Designing a nanobody against a PemK/MazF family toxin

The surface this nanobody covers combines one face of a helix, a short strand and neighbouring loops, with charged side chains set among hydrophobic ones. It belongs to a PemK/MazF family toxin from a type II toxin-antitoxin system of Actinomycetota.

Target sequence: MVARGDIVWADLGAPAGRRPVCVLTRDAAISVLTAVTCAPITRTVRGIRSEVAVGTEEGLPEPCVINCDNLVTVPLGLLDAEPVGRVGAVGRARLDQVLRYALDIVW

Starting nanobody: EVKLVESGGGLVQPGGSLRLSCAASGSISSITTMGWYRQTPGKQRDLVADIIDDTETFYGDSVKGRFTISRDNTKNTVYLQMNSLKPEDTAVYYCYGQVKNKGYYWGQGTQVTVSS

The predicted pose of the binder on its target:
């Protein structure tokens, strides 16, 4: 079962196709849902505030970004069974701040 | 390999000022984002301020008007000018940097203590 912060390959269908995603749904909800909210990961780095830098420490073969402007809901059956990695505790602080910015959430 | 080294932390009285510096060194080609996070024991690391390139700044609500972020791209260095310091600003301050095509980096942290 995936957890929030996991990086896992997903089949997103055309045009995006197969790509890694970061799971965003809170852990407490994942066990009772059939789909989860994710942010896609891309090698195209724009250098903007809504991106979170990730790479080999998160199980990816090269530097990438989590695109927090393009959230998607992914059925669990379209996620690979095993994550390739996860965002660690320190990187989680960056992810949380970027999500607040991207969704305009005041905390 | 890229390293971020913070300096300028220390002990200061309430109402005082400190200036933090963070220099990036190593195999750097382009740093897009630099910034500062802080952490108190038992709490999450929170954004203090960041700057994208050298023009687009963001500040956390608790520091707006008191702190100023700036950066010198020729030295790959970011600065945090902290004025009107309060005991609530006591924390370990961490430098964050994103280097295009190399990923992200955190510094080791520098302690700021605001106390009488």
């Amino acid at each position: 079962m995936v957890a929030r912060g996991d990086i896992v390959w997903a089949d997103l269908g055309a045009p995006a196709g197969r790509r890694p995603v970061c799971v965003l749904t809170r852990d407490a909800a994942i066990s009772v849902l059939t789909a989860v909210t994710c942010a896609p990961i891309t090698r195209t780095v724009r250098g903007i505030r809504s991106e979170v830098a990730v790479g080999t420490e998160e199980g990816l073969p090269e530097p990438c970004v989590i695109n927090c402007d393009n959230l998607v809901t992914v059925p669990l059956g379209l996620l690979d069974a095993e994550p390739v990695g996860r965002v660690g505790a320190v990187g989680r602080a960056r992810l949380d701040q970027v999500l607040r910015y991207a969704l305009d959430i005041v905390w | 390999e890229v390293k971020l080294v913070e300096s300028g932390g220390g002990l200061v009285q309430p109402g005082g000022s400190l200036r933090l510096s963070c220099a990036a060194s190593g195999s750097i080609s382009s740093i897009t984002t630099m910034g500062w996070y802080r952490q108190t024991p038992g709490k999450q690391r929170d954004l203090v301020a960041d700057i994208i390139d050298d023009t687009e700044t963001f500040y956390g609500d608790s520091v707006k008007g008191r702190f100023t972020i700036s950066r010198d791209n020729t030295k790959n260095t970011v600065y945090l000018q902290m004025n009107s310091l309060k005991p609530e600003d006591t924390a370990v301050y961490y430098c964050y940097g994103q280097v295009k095509n190399k990923g992200y980096y955190w510094g080791q942290g520098t302690q700021v203590t605001v106390s009488s």

Each chain is numbered sequentially, without an antibody numbering scheme. Every structure and every verdict on binding here is a computed prediction, not a measurement. Each design is compared with the parent sequence, meaning the best one so far, and all replacements are in the binder.

What does N101G, in CDR3, do to the starting nanobody? Predicted binding is greatly reduced. Binder N101 only grazes target P63, yet with glycine the nanobody cannot be placed reliably. So slight a contact does not explain the loss, though glycine may make the loop too flexible.

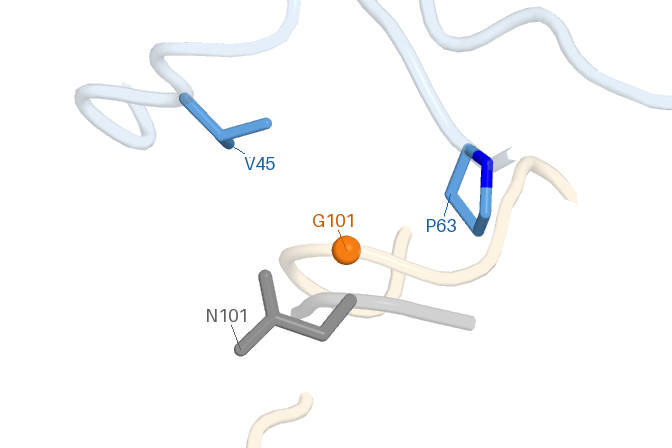
N101G overlaid on the parent's pose near target V45 and P63, with the old side chain gray, the new residue orange and target residues blue. Each close-up shows one of several predicted models, with close polar atoms joined by dashes; the text counts only contacts that most of the models share.

How does I52D, in CDR2, fare? It ranks far lower. The isoleucine rests against target I48 and R49, whereas the aspartate design has no dependable binding pose. An acid beside an arginine looks attractive, but it probably cannot make up for the lost nonpolar packing.

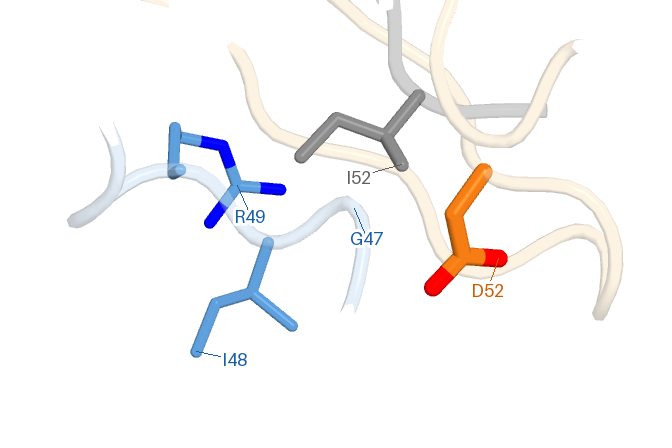
I52D beside target G47, I48 and R49.

What follows from N101G + G103A in CDR3? This design also ranks far lower. Both original residues brush target P63, and binder G103 also lies near target A53; after the change, the arrangement of the complex is uncertain. N101G causes a large loss alone, so all that can be said of the alanine is that it brings no rescue.

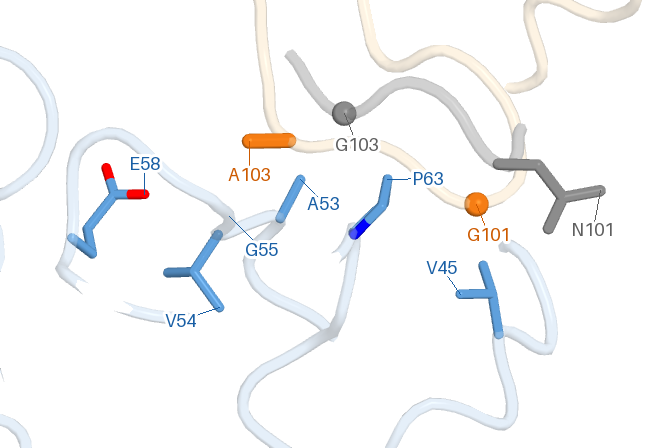
N101G + G103A overlaid on the parent's pose, with target residues including A53, E58 and P63.

Where does the CDR3 pair G103V + Y104D rank? Far lower than the parent sequence. Binder Y104 lies against target A53, V54 and E58 and hydrogen-bonds to E58, while the variant finds no convincing fit. Aspartate may repel that glutamate, and valine may crowd the loop, but their effects cannot be separated.

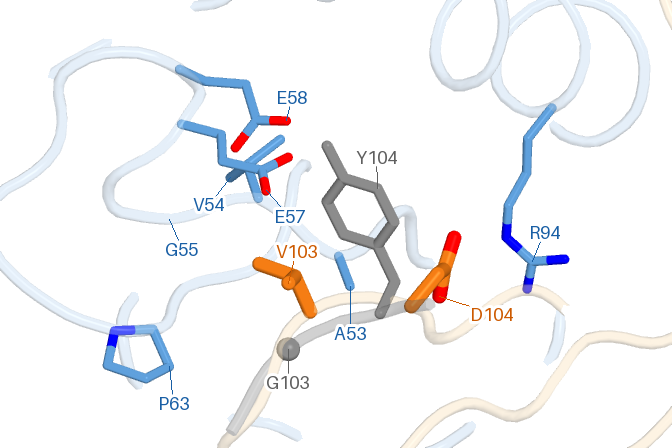
G103V + Y104D near target A53, V54, E58 and P63.

What is the effect of I52L? Predicted binding is sharply reduced. The packing against target I48 and R49 gives way to an unresolved pose. Leucine matches isoleucine in size and greasiness but branches differently, which suggests that shape matters here.

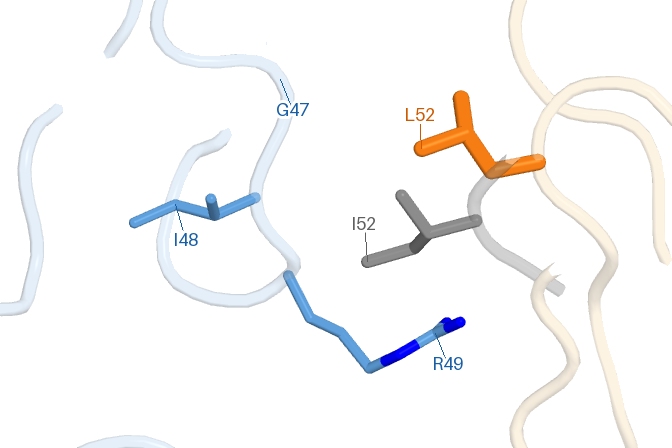
I52L next to target G47, I48 and R49.

How does Q98R + Y104F, in CDR3, compare with the parent sequence? It ranks much lower. Both original residues touch target A53, and the variant has no trustworthy placement. Arginine would bring positive charge near target R94, and phenylalanine lacks a hydroxyl to bond with target E58. Either could be responsible.

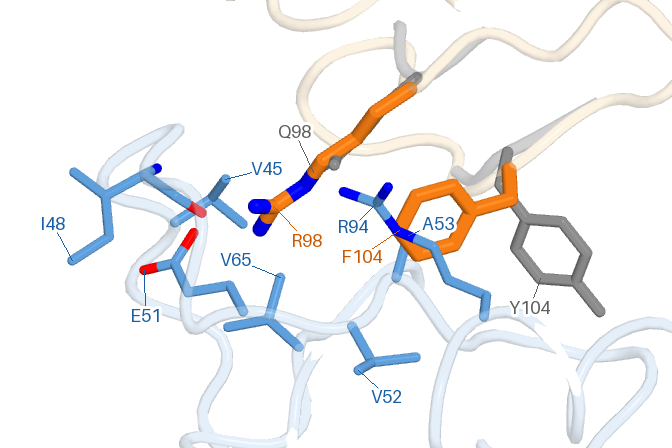
Q98R + Y104F overlaid on the parent's pose, near target E51, A53 and R94.

What happens with I52Y + Y96N, spanning CDR2 and CDR3? Predicted binding is greatly reduced. In the parent sequence, binder I52 meets the target loop and binder Y96 leans on target R94; the variant's contacts cannot be assigned with confidence. Added bulk at the first site or lost aromatic packing at the second might account for this.

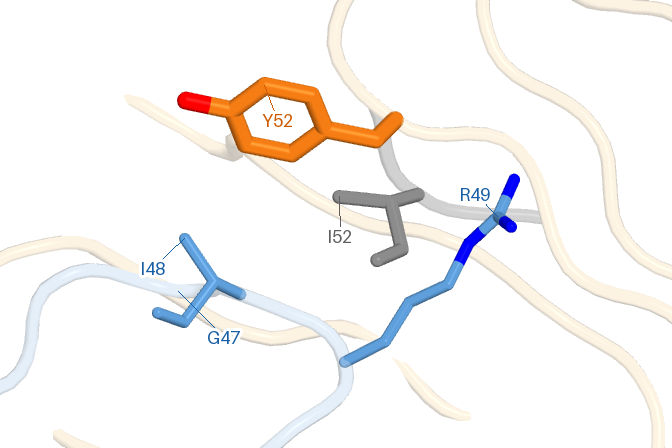
The I52Y replacement with target G47, I48 and R49.

What does Q98E + Y104N do? Predicted binding is improved, and this design becomes the parent sequence. Binder E98 keeps the contact with target A53 and adds a salt bridge to target R94. Binder N104 gives up the tyrosine's packing but hydrogen-bonds to target E58 and the backbone of A53. Better polar pairing is a plausible cause, though neither replacement can be credited alone.

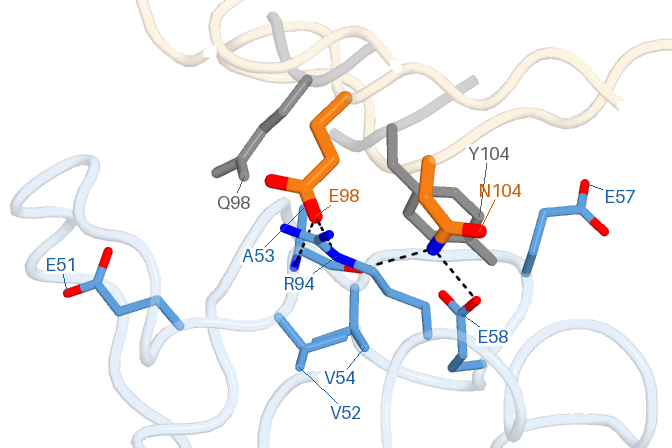
Q98E + Y104N among target residues including A53, E58 and R94.

How does Y96E + N101M, in CDR3, turn out? It ranks far lower. Binder Y96 both lies against and hydrogen-bonds to target R94, while binder N101 skims target P63, and replacing them leaves no reliable pose. Another acid may be a poor substitute for the ring, but the methionine could also be at fault.

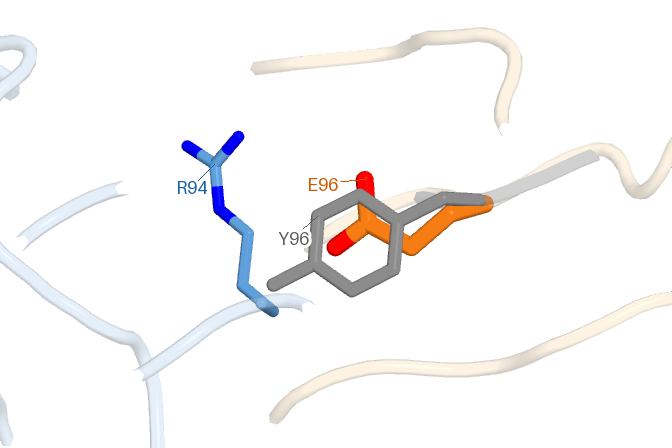
Y96E overlaid on the parent's pose beside target R94.

What comes of D50A + E98P, in CDR2 and CDR3? Predicted binding is heavily reduced. Binder D50 forms salt bridges with target R49 and R94, and binder E98 with R94. Neither new side chain can do so, and the complex is no longer well defined. Lost charge pairing is a likely cause, and proline may also distort the backbone.

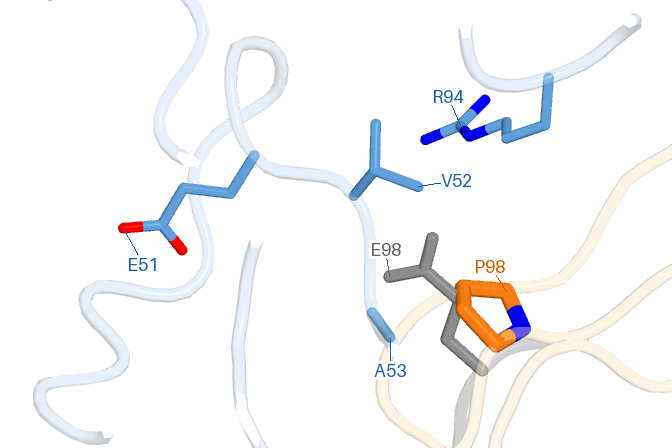
E98P overlaid on the parent's pose, with target E51, V52, A53 and R94.

Where does T33L, in CDR1, rank? Higher, so it is carried forward in the parent sequence. Threonine hardly reaches target R94, whereas leucine settles against it, and neighbouring binder T32 gains a contact with target G47. The longer nonpolar side chain probably helps enclose the arginine, which offers a hydrocarbon stem as well as a charge.

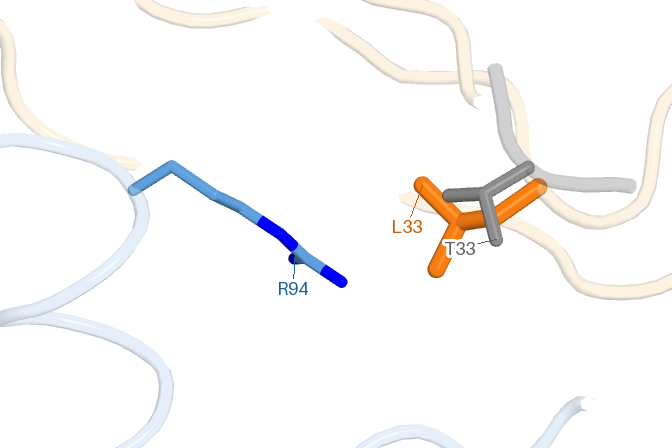
T33L beside target R94.

What is the result of I52F + E98W? Predicted binding is reduced. Phenylalanine adds a contact with target G47, and tryptophan spreads over target G47, I48, E51 and A53. However, target R94 loses its salt bridges to binder positions 50 and 98, along with its packing against binder L33. The broader aromatic contact apparently does not repay these losses.

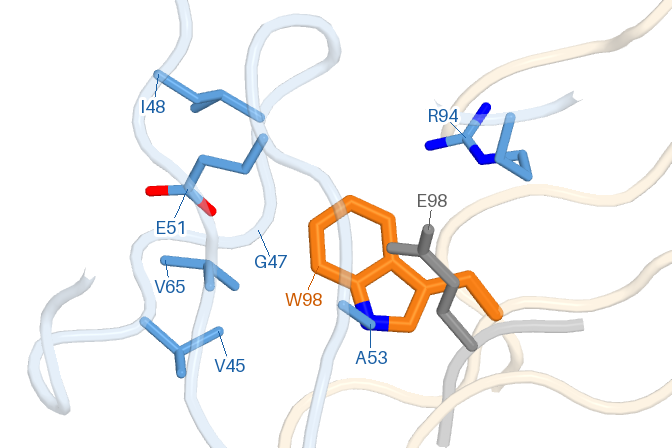
E98W with target residues including I48, E51, A53 and R94.

How does I52Q perform? It ranks lower. Glutamine still touches target I48 and hydrogen-bonds to the backbone of target G47 and R49, but the packing against R49 goes, as does binder T32's contact with G47. This loop seems to favor isoleucine's fit over extra hydrogen bonds.

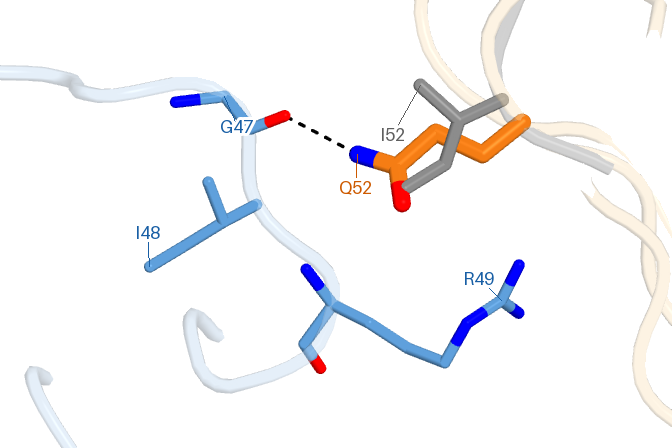
I52Q alongside target G47, I48 and R49.

What do F58I + N104K, in CDR2 and CDR3, do together? They reduce predicted binding. Binder I58 keeps the contact with target R49 but loses target Y101. Lysine trades the asparagine's hydrogen bonds for salt bridges to target E57 and E58 and packing against A53. Elsewhere some contacts form, but binder L33 parts from target R94, and binder Q44 from target A93 and D96. This rearrangement may outweigh the new charge pairs.

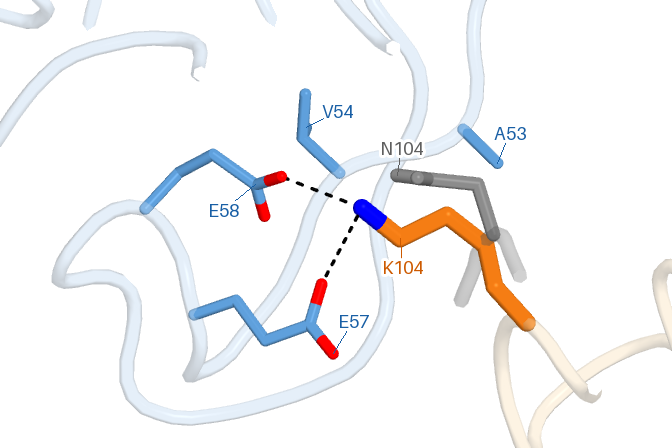
N104K near target A53, V54, E57 and E58.

How does the CDR2 pair I52D + T55G fare? It ranks lower. Aspartate only brushes target R49, and binder T32 and L33 lose their packing against the target. Position 55 makes no consistent contact before or after. I52D is the likelier cause, given its large loss when made alone in the starting nanobody.

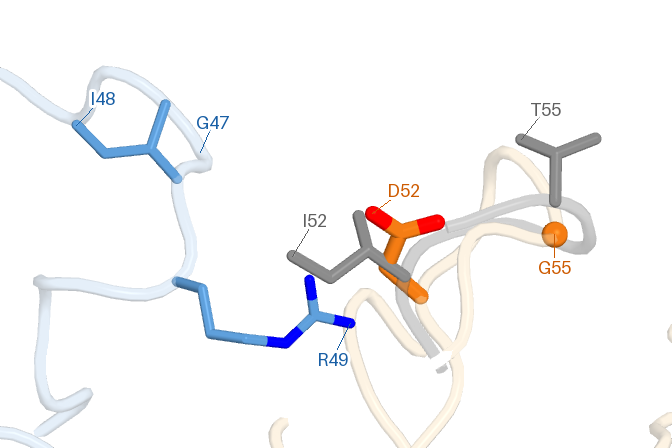
I52D + T55G with target G47, I48 and R49.

What happens with D50R? Predicted binding is greatly reduced. The aspartate pairs with both target R49 and R94, and with arginine no credible pose emerges. Repulsion and crowding are likely reasons, and the earlier design containing D50A is also consistent with a need for an acid here.

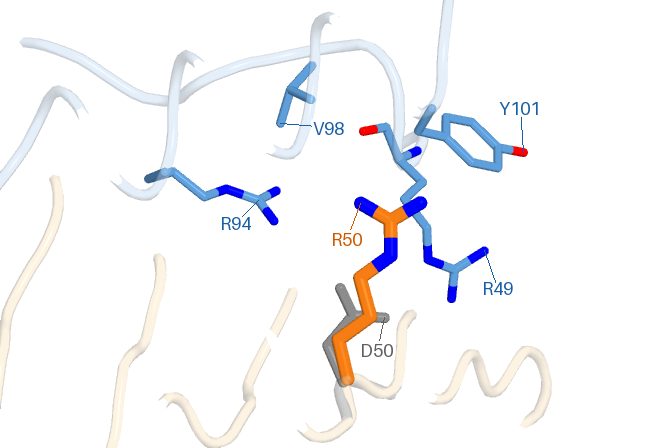
D50R overlaid on the parent's pose among target R49, R94, V98 and Y101.

The best design overall carries T33L + Q98E + Y104N. It ranks far higher than the starting nanobody, and its interface is predicted with moderate confidence.

Final sequence: EVKLVESGGGLVQPGGSLRLSCAASGSISSITLMGWYRQTPGKQRDLVADIIDDTETFYGDSVKGRFTISRDNTKNTVYLQMNSLKPEDTAVYYCYGEVKNKGNYWGQGTQVTVSS

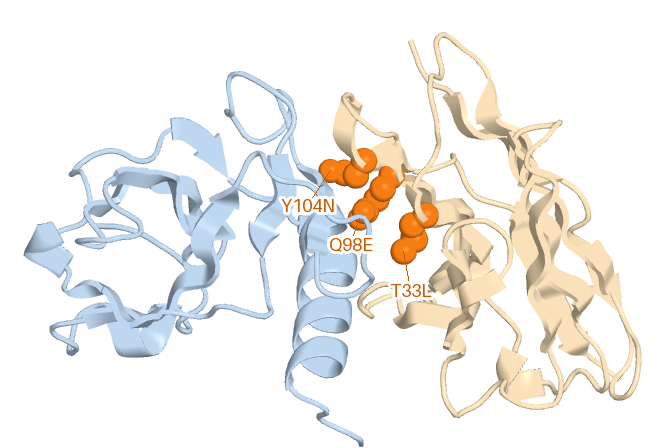
The whole final complex, with the target pale blue, the binder pale orange and the T33L, Q98E and Y104N side chains as orange spheres.

The predictions favor a binder that surrounds target R94 with both charge and packing: acids at binder positions 50 and 98, tyrosines at 37 and 96, and leucine at 33. Target R49 is held by binder D50, I52 and F58, and isoleucine is preferred at 52 over each alternative tested alone. Alongside binder E98, asparagine at 104 supplies hydrogen bonds to target A53 and E58. The binder's framework residues Q44, R45, L47 and W106 cover the target helix, although no design tests them.

The predictions disfavor removing those acids or putting arginine in their place, reshaping position 52, and introducing glycine at 101. Replacing binder Y96 or F58, or placing aspartate or lysine at 104, also looks risky, though these changes appear only in pairs. New contacts elsewhere are not expected to help if they loosen the hold on target R94.